# Residue replacements in a nanobody against UPF0303 protein TM49_10840

The target was the bacterial UPF0303 protein TM49_10840: MSEIEEREQKVADEQSRLVFSRFDEEDAWDLGQRLVARALAHGAPVVINIRTPNRTLFHSALPGSAPDNDVWARRKSNVVFHFHRSSYAVELEHRRKGRTIGPELGLDLKDYADHGGSFPVRIKDVGVVAAITVSGLASADDHGLIVAVLESYLDP

The starting nanobody, numbered sequentially rather than by an antibody scheme, was: EVQLVESGGGLVQPGGSLRLSCAASGFTFKFSEMSWVRQAPGKGLEWVATIYALVDEKDYVDSVKGRFTISRDNAKKSLYLQMNSLRAEDTAVYYCAKSEDDGSSGEPSYRGQGTLVTVSS

In silico complex, binder last:
Amino acid sequence: MSEIEEREQKVADEQSRLVFSRFDEEDAWDLGQRLVARALAHGAPVVINIRTPNRTLFHSALPGSAPDNDVWARRKSNVVFHFHRSSYAVELEHRRKGRTIGPELGLDLKDYADHGGSFPVRIKDVGVVAAITVSGLASADDHGLIVAVLESYLDP
Amino acid sequence: EVQLVESGGGLVQPGGSLRLSCAASGFTFKFSEMSWVRQAPGKGLEWVATIYALVDEKDYVDSVKGRFTISRDNAKKSLYLQMNSLRAEDTAVYYCAKSEDDGSSGEPSYRGQGTLVTVSS
């Protein structure tokens, strides 16, 4: 199994395991605060966003981040809502297949980024209702911050 | 300006060891995902290893697992590749590479000029 395929399997396992039984504004606030704390502990210059398709539930621009990070956060979360998969899973598949966001997929690069760092909030037996996004680092690190917080939040 | 300068290559016998270094400047090294890639004579680029900035993970191509170790020193802005139990098939030019961050410039990934490793009996 290639390195990309191993990472794809790891992310697929994360997506199937890190599933919510419920998710509301209180969860978004709690998760947002945990993400901020973890990012600040590393001094990471990121934007953190939690939203539904129509509504922002949490947004924080940490020291050292820039407005371009806000744009990337939106573009990455649009991928989650379009594919119902983490943006890292989509990135890895596209890298393996030699595929890019563009007219062939009916998607515009200004609105979509297949770059790790947005993760679906999936509710068991309902589907994807929100996206948790970090923007400012490379794909694996943006993605890994989210997963680390979710592992703690969803696991006893 | 992003700059990556590899060193430590040379001629070595099969079974021997080398340590490659990469000096980085012009970007925030401690937040960057860094990799080693190599190009054997007459072949394309092959990914060798990646070390991440914040997650405590290292990834290797199967052919080097257990023999090569990627590491970094953020204070010295340096990336390393310890290569043990070298084989003839490890002969290549080795490049240090930086992945692009989202939300920075949209510049492509950066790669240095490389350092040659020759494994020959």

All structures and effects on binding were computed, not measured, and may be mistaken.

1. The first mutant was F31Y/T50Q/V55Y/S104Y. In the nanobody, F31 of CDR1 lay against target G43, A44, P45 and L137, while V55 of CDR2 touched target G144 and hydrogen-bonded through its backbone to D141. T50 and S104 only grazed target R7 and D68, respectively. Predicted affinity fell, and the starting sequence remained the working design. The mutant could not be placed reliably, so crowding by the larger side chains was only a possible cause.

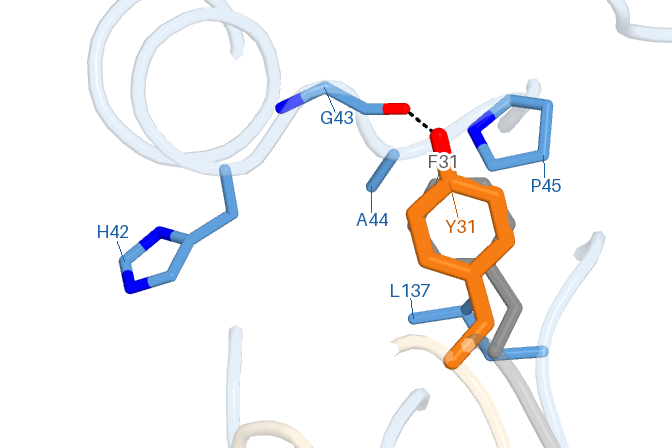
F31Y is shown near target H42, G43, A44, P45 and L137, with the old side chain gray, the new one orange and target residues blue. The close-ups each come from a single predicted structure, whose polar contacts are dashed; only those that persist from model to model count as bonds in the text.

2. Y52R/L54G altered CDR2. Y52 had touched target A140 and hydrogen-bonded to R7, and L54 had rested on target H42, L137 and L145, its backbone bonded to D141. Predicted affinity fell sharply, and no dependable pose emerged. Arginine may have been repelled by target R7, while glycine offered no side chain to cover the nonpolar patch.

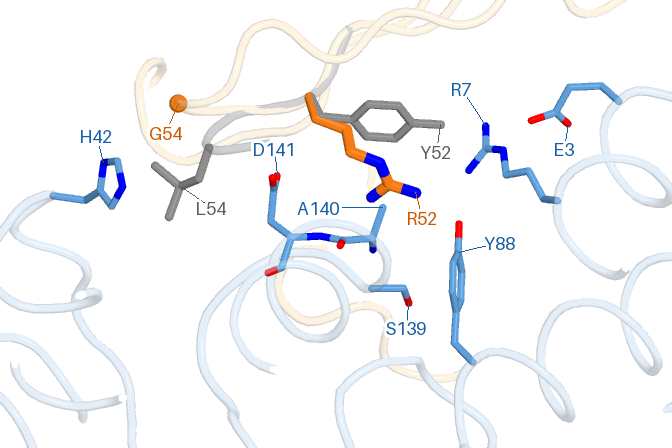
L54G and Y52R are overlaid on the earlier pose, near target R7, H42, A140 and D141.

3. F31H/E33F/Y52R/G103Y involved all three loops. Besides the rings of F31 and Y52, it replaced E33, which contacted target A138, and G103, which skimmed target D68, N69 and W72. A large fall in predicted affinity followed, with the binding mode unresolved. Y52R was again a suspect, although it was never tested alone.

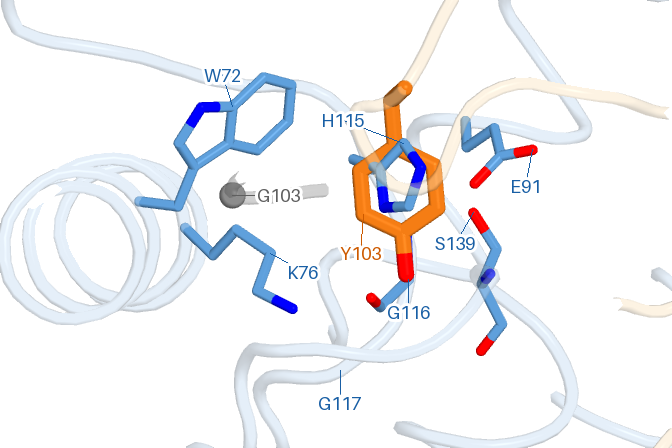
G103Y is superimposed on the earlier pose, beside target W72, K76 and H115.

4. In E33I/T50D/Y52E/A53H, the original residues had faced target A138, R7, A140 and D141, the last through a hydrogen bond from the backbone of binder A53. Predicted affinity fell steeply. No trustworthy contacts could be assigned. New carboxylates might have seemed suited to target R7, but the neighboring target E3 and D141 were acidic, and the tyrosine's packing surface was gone.

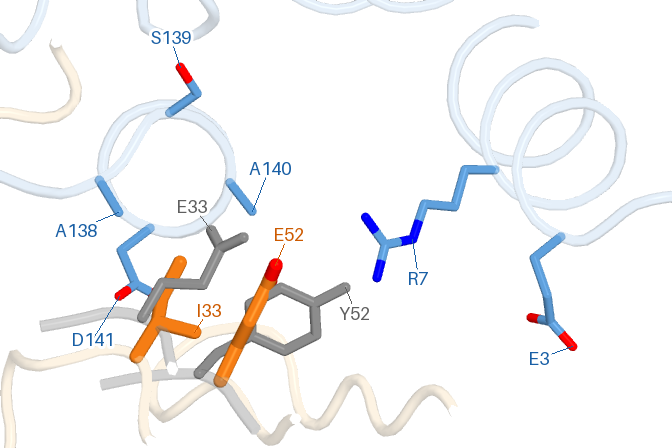
Y52E and E33I appear with target E3, R7, A138, A140 and D141.

5. E57Y/D59R/D101F/G103H replaced three acidic residues and a glycine. Binder E57 and D59 had formed salt bridges with target K10 and R7, respectively, though D59 also lay near the like-charged target E3. Binder D101 had touched target L137. The mutant's predicted affinity fell far below that of the working design. Its pose was uncertain, but removing both bridging carboxylates plausibly outweighed any relief of repulsion.

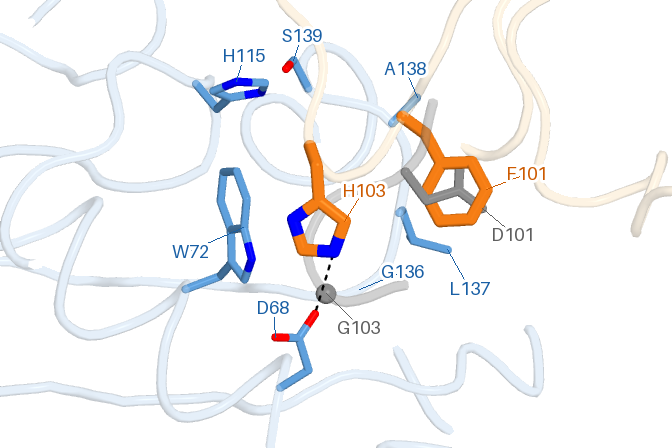
D101F and G103H are drawn with target D68, W72, H115 and L137.

6. F31W/E33Q/D102S/S104R included a central CDR3 residue. D102 had nestled against target W72, H115 and S135, formed a salt bridge with K76, and hydrogen-bonded to S135 and the backbones of G136 and L137, all close to the target's acidic D142. Predicted affinity was essentially unchanged, and the mutant was not kept. S102 retained the backbone bond to target L137 and gained a hydrogen bond to D142. W31 kept the phenylalanine's contacts and added bonds to the backbones of target H42 and G43, Q33 still met target A138, and R104 made only glancing contact. The new bonds may have offset the loss of the salt bridge and of binder D101's packing.

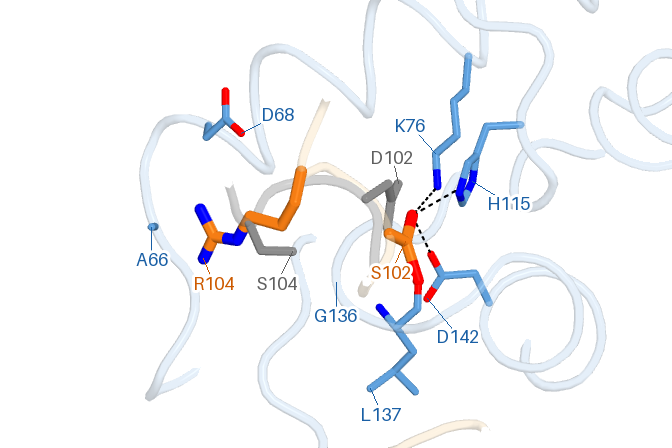
D102S and S104R are shown among target D68, K76, H115, L137 and D142.

7. Y52E/E57L/E100N/D102T changed the partners of target R7, K10 and K76, along with E100, which only brushed target H115 and A138. There was a steep fall in predicted affinity. With no credible pose to inspect, a reasonable inference was that too many polar pairings had been disturbed at once.

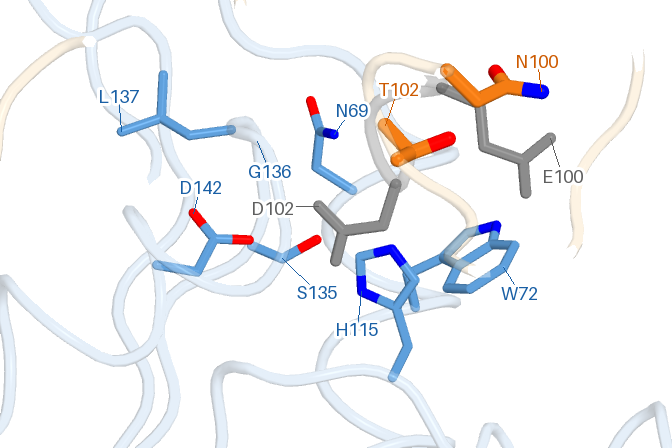
D102T and E100N appear beside target W72, H115, S135 and D142.

8. V55T/D102L replaced the valine beside target G144 and the aspartate paired with target K76. Predicted affinity fell greatly, and the complex was poorly defined. Unlike aspartate or serine, leucine could offer no side-chain hydrogen bond in this partly polar site, though V55T may also have contributed.

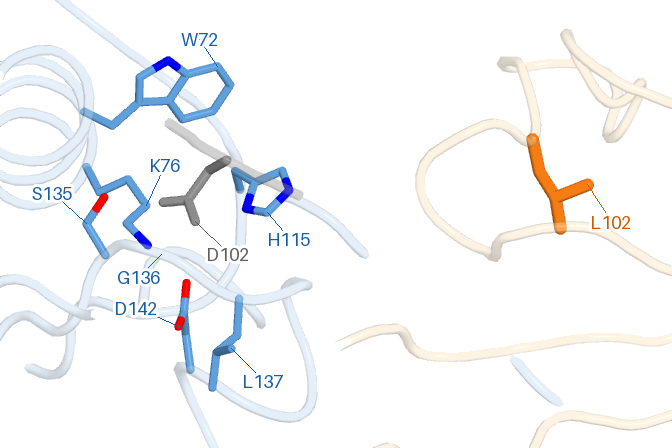
D102L is laid onto the earlier pose, among target W72, K76, H115 and S135.

9. F31S/E33F/Y52E/L54R exchanged residues that had together covered target H42 to P45, L137, A138, A140 and L145. Predicted affinity fell heavily. No reliable arrangement was found, perhaps because polar or charged side chains had displaced three largely hydrophobic ones. The acidic target D141, close to binder position 54, was evidently not enough to rescue this arginine-bearing mutant.

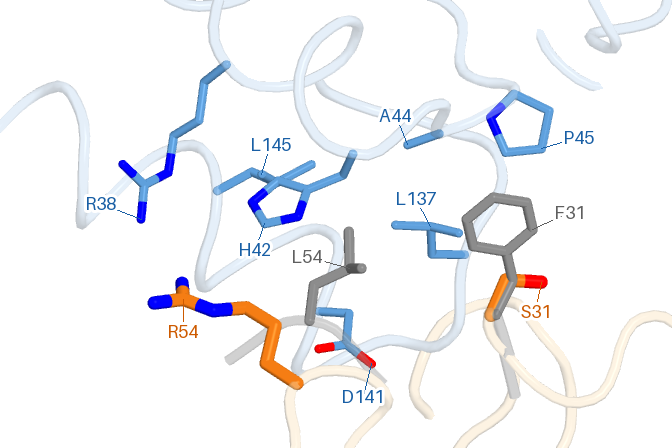
L54R and F31S are overlaid on the earlier pose, near target H42, P45, L137, D141 and L145.

10. E33H/D102T/G103Y/S104T altered the contact with target A138 and the CDR3 stretch facing target K76, W72 and D68. The result was a large fall in predicted affinity, without a convincing pose. A branched residue followed by a bulky one in place of glycine may have distorted the loop.

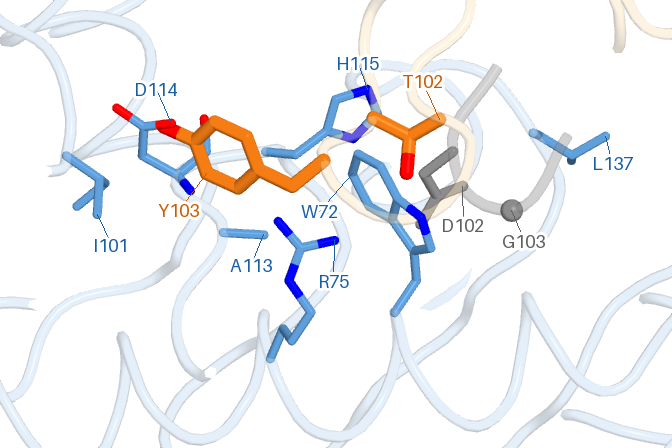
D102T and G103Y are superimposed on the earlier pose, with target W72, R75, H115 and L137.

11. E33P/A53T/D101E/D102E changed residues that had met target A138, D141, L137 and K76, respectively. Predicted affinity fell, leaving the starting sequence still the working design. The new contacts were uncertain. The longer glutamates may have fitted poorly despite keeping their charge, or proline may have reshaped CDR1.

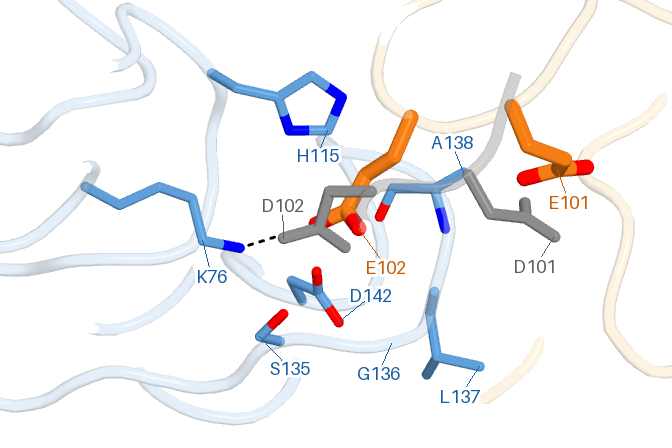
D102E and D101E are drawn near target K76, S135, L137 and D142.

12. F31L/D101T replaced two residues that both leaned on target L137, with F31 also covering target G43 to P45. Predicted affinity rose sharply, and this mutant became the working design. L31 now lay against target H42 and A44, T101 kept the contact with L137, and binder S104 hydrogen-bonded to target D68. Neutral threonine probably suited a leucine neighbor better than a carboxylate, which is costly to shield from water, but the two replacements were not tested separately.

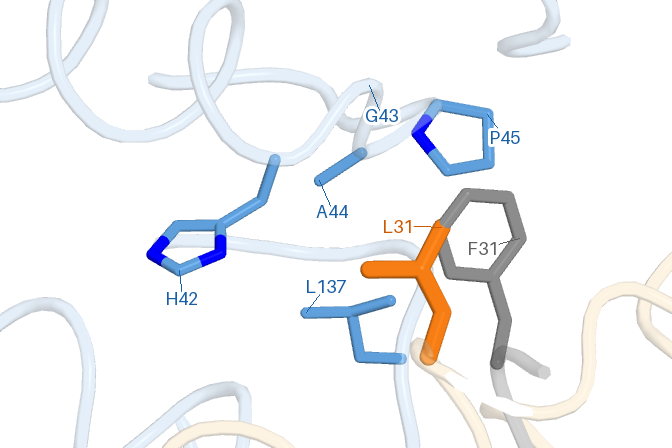
F31L is shown with target H42, G43, A44, P45 and L137.

13. L31F/V55L/E100K/T101D reversed both of those replacements and also changed V55, beside target G144, and E100, at the fringe of target A138. Predicted affinity fell a long way. F31 regained its former contacts, and the other new residues touched what their predecessors had. Elsewhere, binder D102 lost its packing against target H115, and binder S104 its bonds to target D68. The reversions probably undid the earlier gain, although the charge reversal at position 100 could have added to the loss.

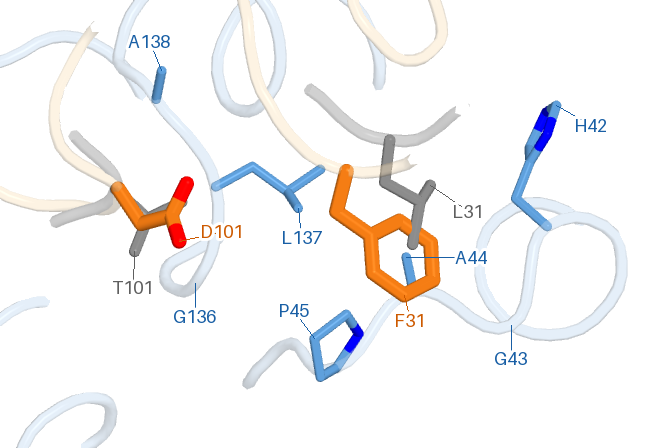
L31F and T101D appear with target H42, A44, P45 and L137.

14. T101D/G103S left L31 in place while changing the threonine on target L137 and the glycine that skirted target D68 and W72. Predicted affinity fell. D101 still touched target L137 and S103 scarcely reached target H115, but the same contacts of binder D102 and S104 disappeared again. Their loss in both T101D mutants suggested that threonine helped to position the rest of CDR3.

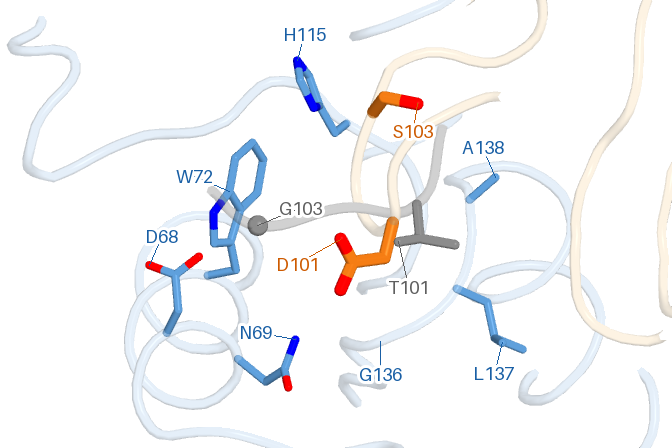
T101D and G103S are shown near target D68, W72, H115 and L137.

15. A53H/S104R enlarged two small residues. A53 had bonded through its backbone to target D141, and S104 through both backbone and side chain to target D68. A large fall in predicted affinity resulted. H53 kept the backbone bond and gained contacts with target H42 and L137, while R104 bonded to the backbone of target G64 instead of to D68. Binder L31 shifted from target H42 and A44 to P45, and binder V55 left target G144. The added bulk seemed to have made new contacts at the expense of better ones.

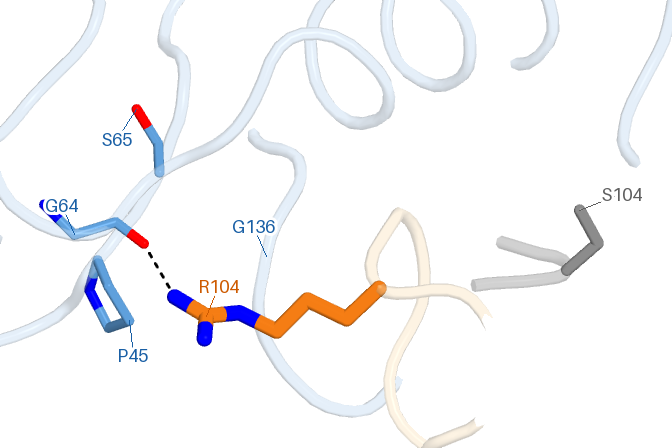
S104R is shown near target P45, G64, S65 and G136, with the old binder laid onto the new pose.

16. In L31N/V55L/E100G/E107G, L31 had touched target H42 and A44, and V55 target G144 and D141. E100 had hardly reached target A138, and E107 had no steady partner. Predicted affinity rose, making this the working design. N31 settled against target P45, and L55 reached target A140 while keeping the valine's contacts. The gain came despite the loss of binder Y52's packing on target R7, D102's backbone bond to target L137 and S104's side-chain bond to target D68. Broader packing by leucine may have helped, as may less negative charge facing a site rich in acidic residues, but no single replacement could be credited.

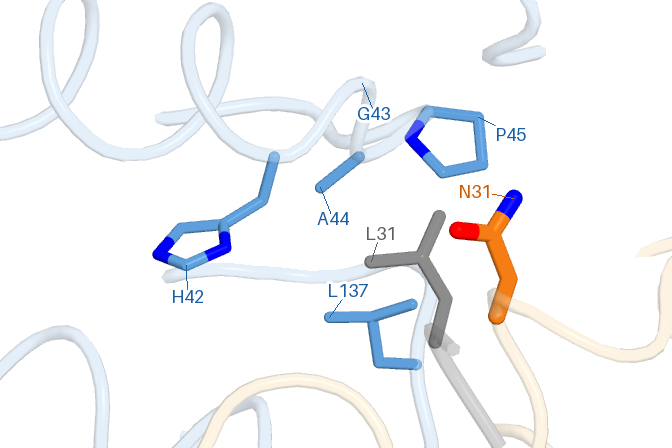
L31N is drawn beside target H42, G43, A44, P45 and L137.

17. N31R/L54I/L55I/S99T changed the asparagine on target P45, the leucines spanning target H42, L137, A140, D141 and G144, and a serine just within reach of target A138. Predicted affinity fell, and the mutant was set aside. R31 added contacts with target G43 and A44, T99 pressed against target A138, and I54 kept the leucine's partners, but I55 lost target A140. Isoleucine's branching near the backbone may have suited CDR2 less well, though the contacts alone did not explain the result.

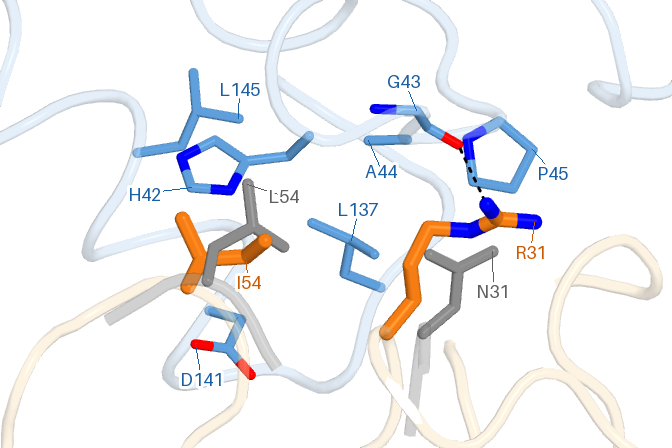
N31R and L54I appear with target H42, G43, P45, L137 and D141.

The best design was mutant 16, which differed from the start by F31N/V55L/E100G/D101T/E107G. Its predicted affinity was far above that of the starting nanobody, and its interface was modelled with moderate confidence. Its sequence was: EVQLVESGGGLVQPGGSLRLSCAASGFTFKNSEMSWVRQAPGKGLEWVATIYALLDEKDYVDSVKGRFTISRDNAKKSLYLQMNSLRAEDTAVYYCAKSGTDGSSGGPSYRGQGTLVTVSS

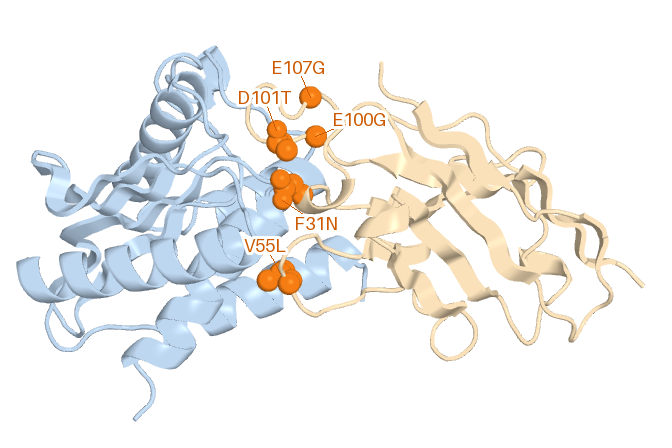
The final complex is shown with the target pale blue, the binder pale orange and the side chains that differ from the start as orange spheres.

The predictions favored a CDR2 with Y52 against target R7 and A140, a small A53, and leucines at 54 and 55, with the backbone of these last three bonded to target D141. Acidic binder E57 and D59 paired with target K10 and R7. In CDR3, they favored neutral T101 on target L137, glycine at 103 and a small S104 beside target D68. Binder position 102 appeared to need a short hydrogen-bonding side chain: aspartate paired with target K76, and serine was tolerated in one combination. Position 31 accepted leucine or asparagine, and the glutamates at 100 and 107 were dispensable. Although every replacement was tested in company, the predictions disfavored mutants with a charge at 52, loss of leucine at 54, loss of the CDR2 salt bridges, a return to aspartate at 101, or added bulk at 53 or 103.